# Designing a minibinder against YhcF

A tryptophan, with its broad ring and hydrogen-bonding NH, was the most distinctive residue at this site on YhcF, a bacterial DNA-binding transcriptional regulator of the GntR family.

Target sequence: MDFDPMSPIWLQVVNRIKSSIVTGTIGPGEKLPGGRDLALQFSINPNTAARVYQELEREGLCETRRGMGTYVTENRETISALRAQMASEAADRFFRDLAALGMDHDDAIRFLNERKDTDHA

Starting minibinder, 93 residues: SLEEEFKLMPKISAYYNKLKSLVSSYIASKELNEEKRKEILKAYGDLQKLLEENKDKVEDEEVKSFIKNGFVYSRKLLIAFLNFEIEMRKKSQ

This is the structural model for those sequences.
Amino acid sequence: MDFDPMSPIWLQVVNRIKSSIVTGTIGPGEKLPGGRDLALQFSINPNTAARVYQELEREGLCETRRGMGTYVTENRETISALRAQMASEAADRFFRDLAALGMDHDDAIRFLNERKDTDHA
Amino acid sequence: SLEEEFKLMPKISAYYNKLKSLVSSYIASKELNEEKRKEILKAYGDLQKLLEENKDKVEDEEVKSFIKNGFVYSRKLLIAFLNFEIEMRKKSQ
Repeated sequence: MDFDPMSPIWLQVVNRIKSSIVTGTIGPGEKLPGGRDLALQFSINPNTAARVYQELEREGLCETRRGMGTYVTENRETISALRAQMASEAADRFFRDLAALGMDHDDAIRFLNERKDTDHA
Repeated sequence: SLEEEFKLMPKISAYYNKLKSLVSSYIASKELNEEKRKEILKAYGDLQKLLEENKDKVEDEEVKSFIKNGFVYSRKLLIAFLNFEIEMRKKSQ
């Protein structure tokens, strides 16, 4: 994984795992790697890996089952809400980025409509 | 504490993103502006102060690396800002 050097690594790994959960790459109720294995997978230190799981658990996306490991939530409503939240955040970033270029909300919508009408083969 | 050190990274990121936004907006304006110049230099100084105050107080290797990146990438923003001003002064002749 190629990390942005000016964003916390734990946050980037959290967002990567969230994306895997919302796309179904990691399914509801699926066992997540142990903290050591997570650290090896992402080439991150153990403290960072522990922070990743603490944050996912805080957000209700996984739970630790004593003696068995950490599992993705089985709650489909929670996963659906996460997908909606992530989509909303992406839209907010899009509009903020375009505003920095001098495009107001209507300009941005017009731009999106023009792109939708254009074939990108 | 480890938790306190980890909280430093989002704070540094916020200071960096403010600086990046100011520099990007200034370059996009394509004109010299003394108020924007002062604002950028203050944001740069604020970030440098935050980095300097903490660089020798942290033990976690990720946090140490993040502080190092803060110095490296903020310097790149400062250089981009300075190059922009040089170019605009040439064009205003």

All structures and effects on binding were computed, so they are plausible estimates rather than measurements. Each round made replacements in the working design, the best binder up to that point.

## Round 1: L2→P/E3→D/E62→L/F66→L

Binder L2 lay against target N47, and binder E3 formed a salt bridge with target R51. Binder E62 touched target I9 and hydrogen-bonded to T48, while binder F66 covered target M6, S7 and P8.

The variant was predicted to bind far worse and was discarded. It had no reliable placement on the target, and no single replacement could be blamed.

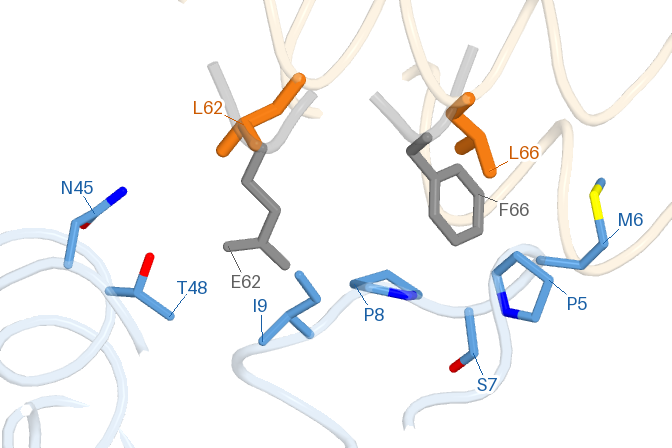
Binder F66→L/E62→L near target P5 to I9, N45 and T48, with old side chains gray, new ones orange and target residues blue. Each close-up shows one of several predicted models, with close polar atoms joined by dashes; the text follows the consensus of the predictions, so the two can differ.

## Round 2: P10→L

P10, in the binder's first helix, rested against target P8. The replacement improved predicted affinity and entered the working design. Leucine still met P8 and also reached target W10. The added nonpolar contact may have helped, as may the removal of a proline, which interrupts backbone hydrogen bonding within a helix.

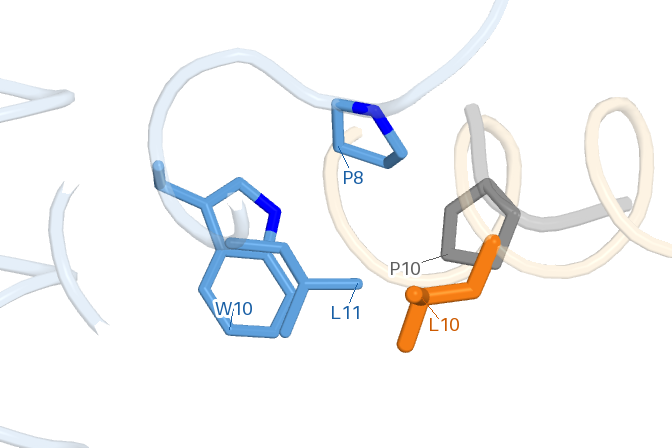
Binder P10→L beside target P8, W10 and L11.

## Round 3: F6→L/Y16→L/S24→I/E62→Q

Binder F6 lay against target W10, N47 and R51, binder Y16 met target M6, and binder S24 grazed target A100. Binder E62 now hydrogen-bonded to target T48 and the N45 backbone.

When these replacements were introduced, modelled binding declined sharply, and they were dropped. No dependable complex emerged. Losing aromatic surface or the negative charge could have contributed.

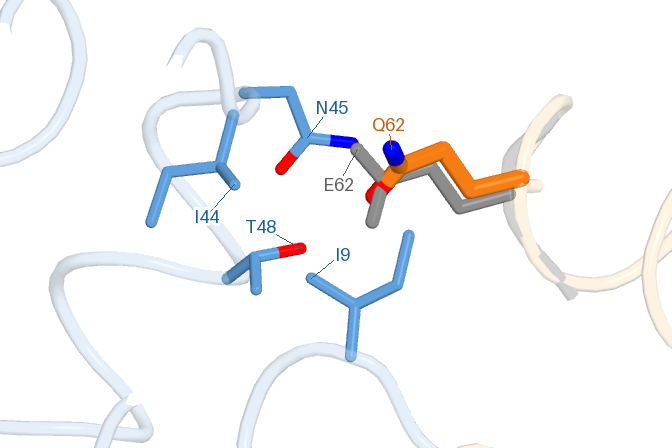
Binder E62→Q, overlaid on the earlier pose, near target I9, I44, N45 and T48.

## Round 4: L10→V

Binder L10 contacted target P8 and W10. The computed verdict on valine was roughly steady binding, and leucine stayed. The shorter side chain only brushed those residues, and binder E3 lost its salt bridge to target R51. This suggested that the gain in round 2 owed more to removing proline than to leucine's reach.

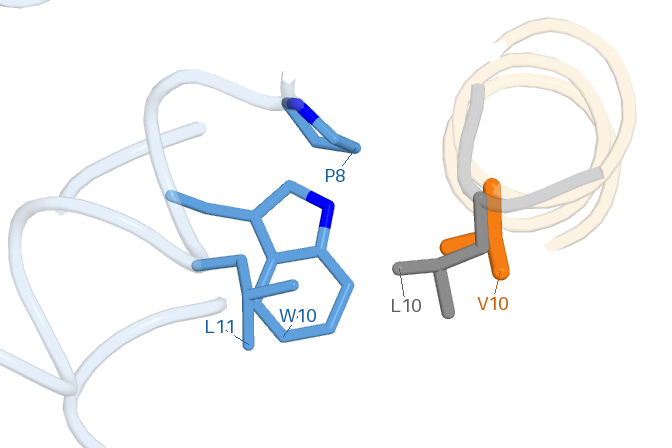
Binder L10→V beside target P8, W10 and L11.

## Round 5: I12→V

I12, in the binder's first helix, made only glancing contact with target M6. With I12→V, the binder was predicted to hold the target about as firmly, and the replacement was not adopted. Valine grazed M6 too, so the missing carbon probably contributed little to the interface.

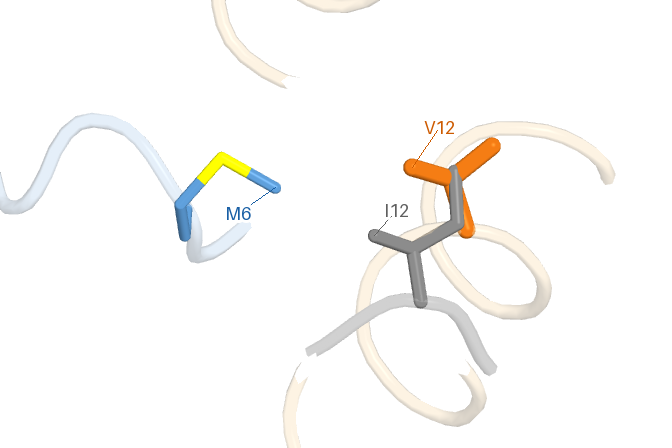
Binder I12→V beside target M6.

## Round 6: M9→E/L10→F/A28→F/N69→P

Binder M9 and L10 both touched target P8, with L10 also meeting target W10. Binder A28 skimmed target A100 and L101, and binder N69 lay against target P5.

Following these replacements, the binder was expected to bind far less tightly, and the set was rejected. Binder E9 gained a hydrogen bond to target W10, and binder F28 settled against A100 and L101, but binder F10 only grazed target P8 and L11. Binder P69 still touched P5, though proline may have strained the third helix.

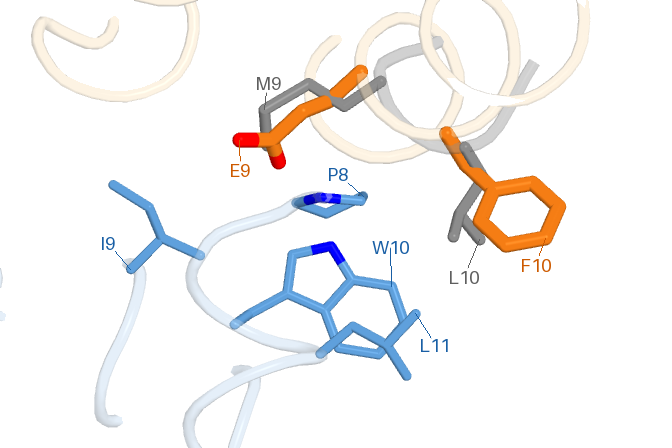
Binder M9→E/L10→F near target P8, I9, W10 and L11.

## Round 7: M9→E

Binder M9, resting on target P8, was now replaced alone. The variant was predicted to bind better and became the working design.

Glutamate kept the P8 contact and hydrogen-bonded to target W10, although binder L10 lost its packing against P8. The likely advantage was a side chain whose stem could lie against proline while its carboxylate accepted the indole NH. A useful replacement had thus been hidden within the losing set of round 6.

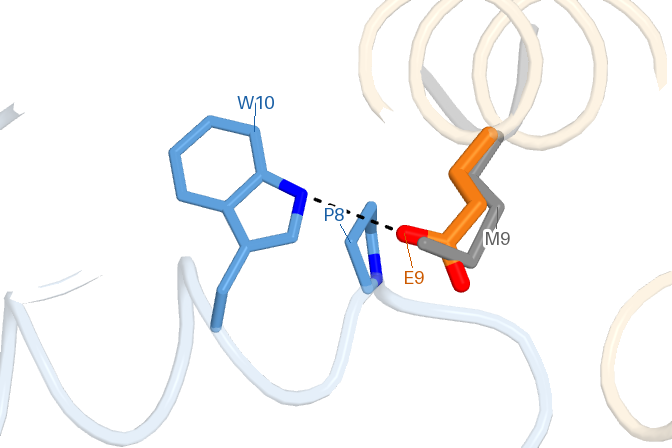
Binder M9→E beside target P8 and W10.

## Round 8: E9→F/D60→Q/F66→A/N69→R

Binder E9 engaged target P8 and W10, and D60, in a binder loop, hydrogen-bonded to target N45 and N47. Binder F66 and N69 together covered the target loop from P5 to P8.

The set greatly weakened predicted affinity and was abandoned. The binder's position became uncertain. Phenylalanine could not replace glutamate's hydrogen bond, and alanine offered the loop little surface, so several losses may have added up.

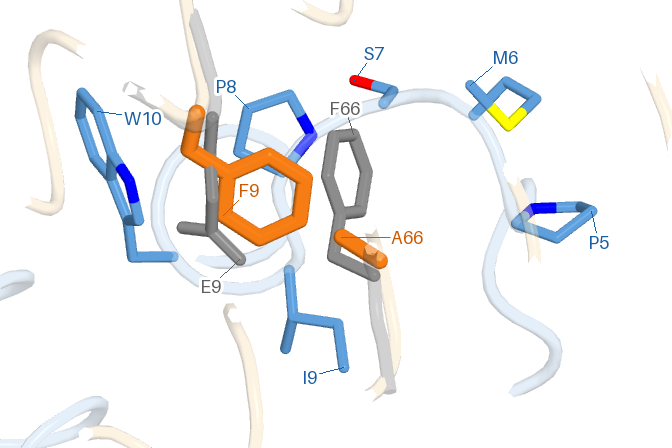
Binder E9→F/F66→A, overlaid on the earlier pose, near target P5 to W10.

## Round 9: K7→E/S21→A/D60→E/E61→P

Binder K7, S21 and E61 had no consistent partners on the target, whereas binder D60 hydrogen-bonded to target N45 and N47. When the replacements were introduced, modelled binding improved, and all four were carried forward.

Binder E7 formed a salt bridge with target R51, and binder E60 both hydrogen-bonded to and lay against target N47. Binder P61 grazed target N45, while binder A21 remained without a partner. The binder's unchanged E62 gained a hydrogen bond to the target I9 backbone. Charge pairing and a better-seated start to the third helix were plausible causes, but no replacement was tested alone.

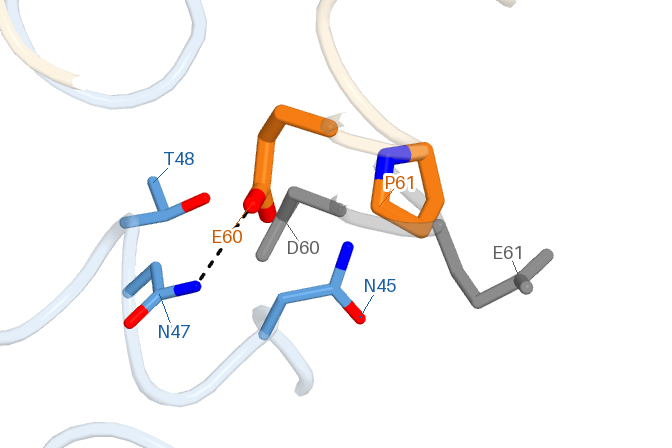
Binder D60→E/E61→P near target N45, N47 and T48.

## Round 10: L2→V/E9→K/Y16→T/E60→Y

Binder L2 and E60 both met target N47, binder E9 engaged target P8 and W10, and binder Y16 rested on target M6.

The computed verdict was much worse binding, so the working design stood. No trustworthy arrangement was found. Lysine's inability to accept a hydrogen bond from W10 was one possible cause among several.

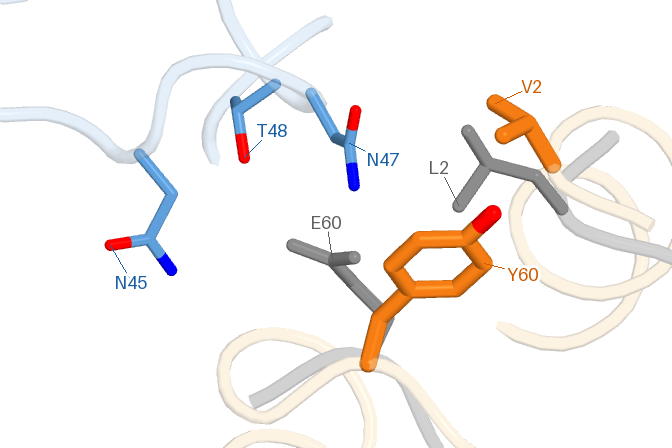
Binder E60→Y/L2→V, overlaid on the earlier pose, near target N45, N47 and T48.

## Round 11: E62→K

E62, in the binder's third helix, nestled against target I9 and T48, hydrogen-bonding to T48 and the I9 backbone. With E62→K, the binder was predicted to hold the target far less firmly, and glutamate stayed.

Lysine merely brushed target I9 and N45, and binder E60 lost its packing against target N47 while gaining a hydrogen bond to N45. A backbone NH and a threonine hydroxyl can both donate hydrogen bonds to a carboxylate, so this spot probably suited an acceptor much better than a positively charged donor.

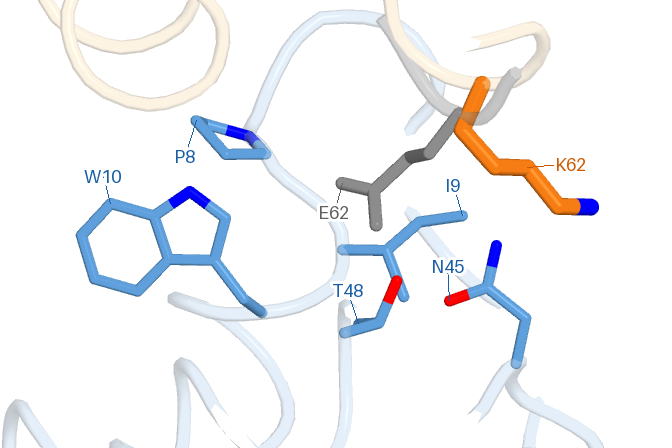
Binder E62→K among target P8, I9, W10, N45 and T48.

## Round 12: E62→L

The same binder glutamate, bonded to target I9 and T48, was exchanged for leucine. Following E62→L, the binder was expected to bind less tightly, and the variant was set aside.

Leucine kept contact with I9 but made no hydrogen bonds, and binder F6 and E60 lost packing against target T48 and N47, respectively. The penalty was milder than with lysine, suggesting that nonpolar contact could do part of glutamate's job.

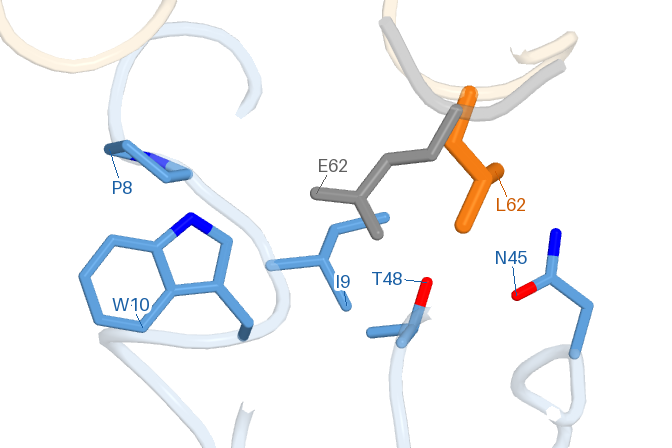
Binder E62→L among target P8, I9, W10, N45 and T48.

## Round 13: F6→E

The ring of binder F6, in the first helix, contacted target W10, N47, T48 and R51. The F6→E variant was predicted to bind far worse and was discarded.

Glutamate formed a salt bridge with R51 but gave up the ring's other partners. Binder L2 also lost its packing on target N47, binder E7 its salt bridge and binder E9 its hydrogen bond. The ring apparently seated this stretch of helix, a role that a new charge pair could not fill.

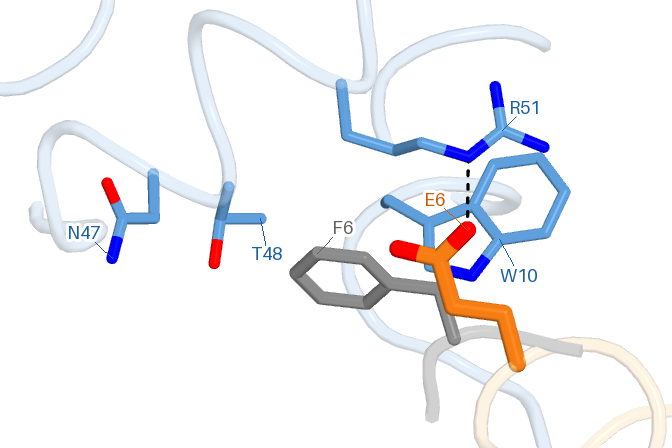
Binder F6→E among target W10, N47, T48 and R51.

## Round 14: E60→I

The binder's loop residue E60 lay against target N47 and hydrogen-bonded to it. The replacement weakened predicted affinity and was not kept.

Isoleucine only skimmed target T48, and binder E62 switched its backbone partner from target I9 to N45. Aspartate and glutamate had both bonded to N47 from position 60, so a polar tip probably helped to anchor the loop.

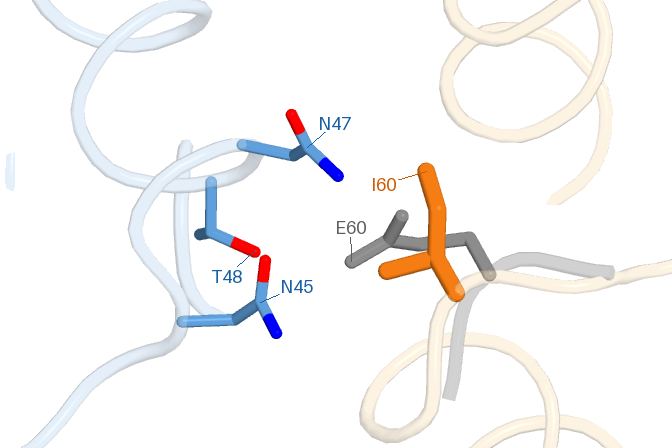
Binder E60→I near target N45, N47 and T48.

## Round 15: F6→L/P61→A/E62→N/F66→W

Binder F6 sat among target W10, N47, T48 and R51, and binder P61 grazed target N45. Binder E62 bonded to target I9 and T48, while binder F66 covered target M6 to P8.

When this set was introduced, modelled binding fell steeply, and it was rejected. The complex was too uncertain to interpret. Leucine and asparagine may have been too short, or tryptophan too bulky.

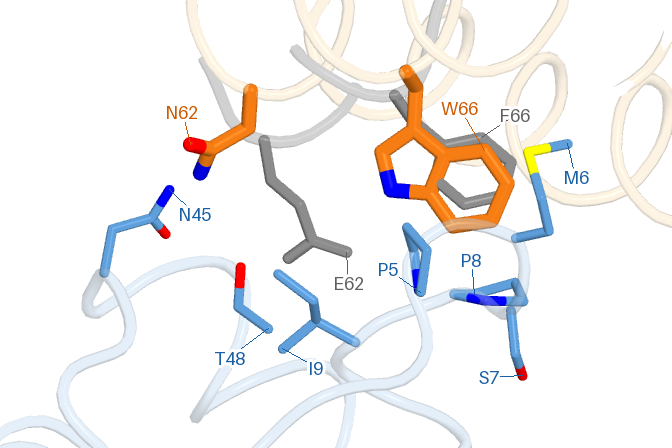
Binder F66→W/E62→N, overlaid on the earlier pose, near target P5 to I9, N45 and T48.

## Round 16: Y73→E

Y73, in the binder's third helix, leaned on target P5 and M6. The computed verdict was essentially unchanged binding, and tyrosine remained. Glutamate touched the same residues, suggesting that this contact did not require an aromatic ring.

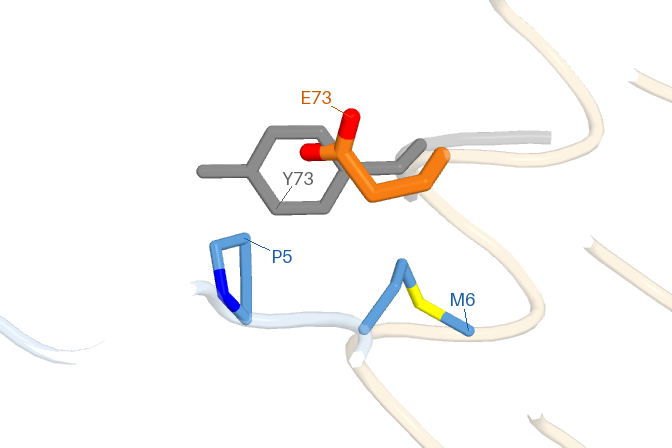
Binder Y73→E beside target P5 and M6.

## The final design and what the target favored

The best design overall came from round 9. It carried K7→E/M9→E/P10→L/S21→A/D60→E/E61→P and was predicted to bind far better than the starting binder, with a confidently modelled interface.

Final sequence: SLEEEFELELKISAYYNKLKALVSSYIASKELNEEKRKEILKAYGDLQKLLEENKDKVEEPEVKSFIKNGFVYSRKLLIAFLNFEIEMRKKSQ

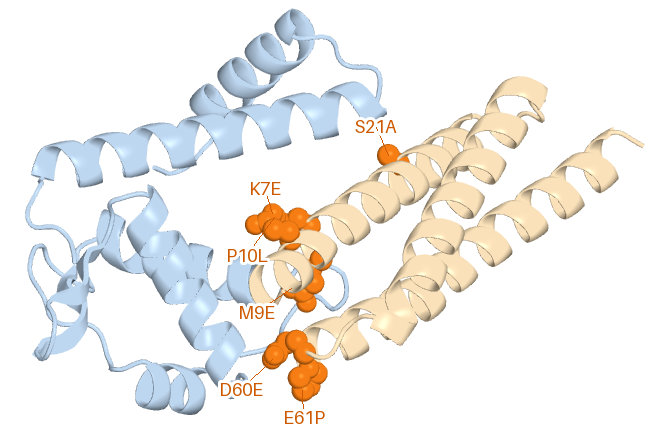
The whole final complex, with the target pale blue, the binder pale orange and side chains that differ from the start as orange spheres.

In the binder's first helix, the predictions favored phenylalanine at 6 against target W10, N47, T48 and R51, glutamate at 9 to hydrogen-bond with W10, and leucine or valine at 10. Glutamate at binder position 7 paired with target R51, though its benefit was never isolated.

Further along the binder, they favored an acidic side chain at 60 for target N47 and glutamate at 62 for target T48 and the I9 backbone. Binder S13, Y16, F66 and N69 lined the target's P5 to P8 loop, but none was varied alone. Binder positions 12 and 73 tolerated the replacements tried.

The predictions argued against proline at binder position 10, trading the ring at 6 for a negative charge, nonpolar side chains at 60 or 62, and especially lysine at 62.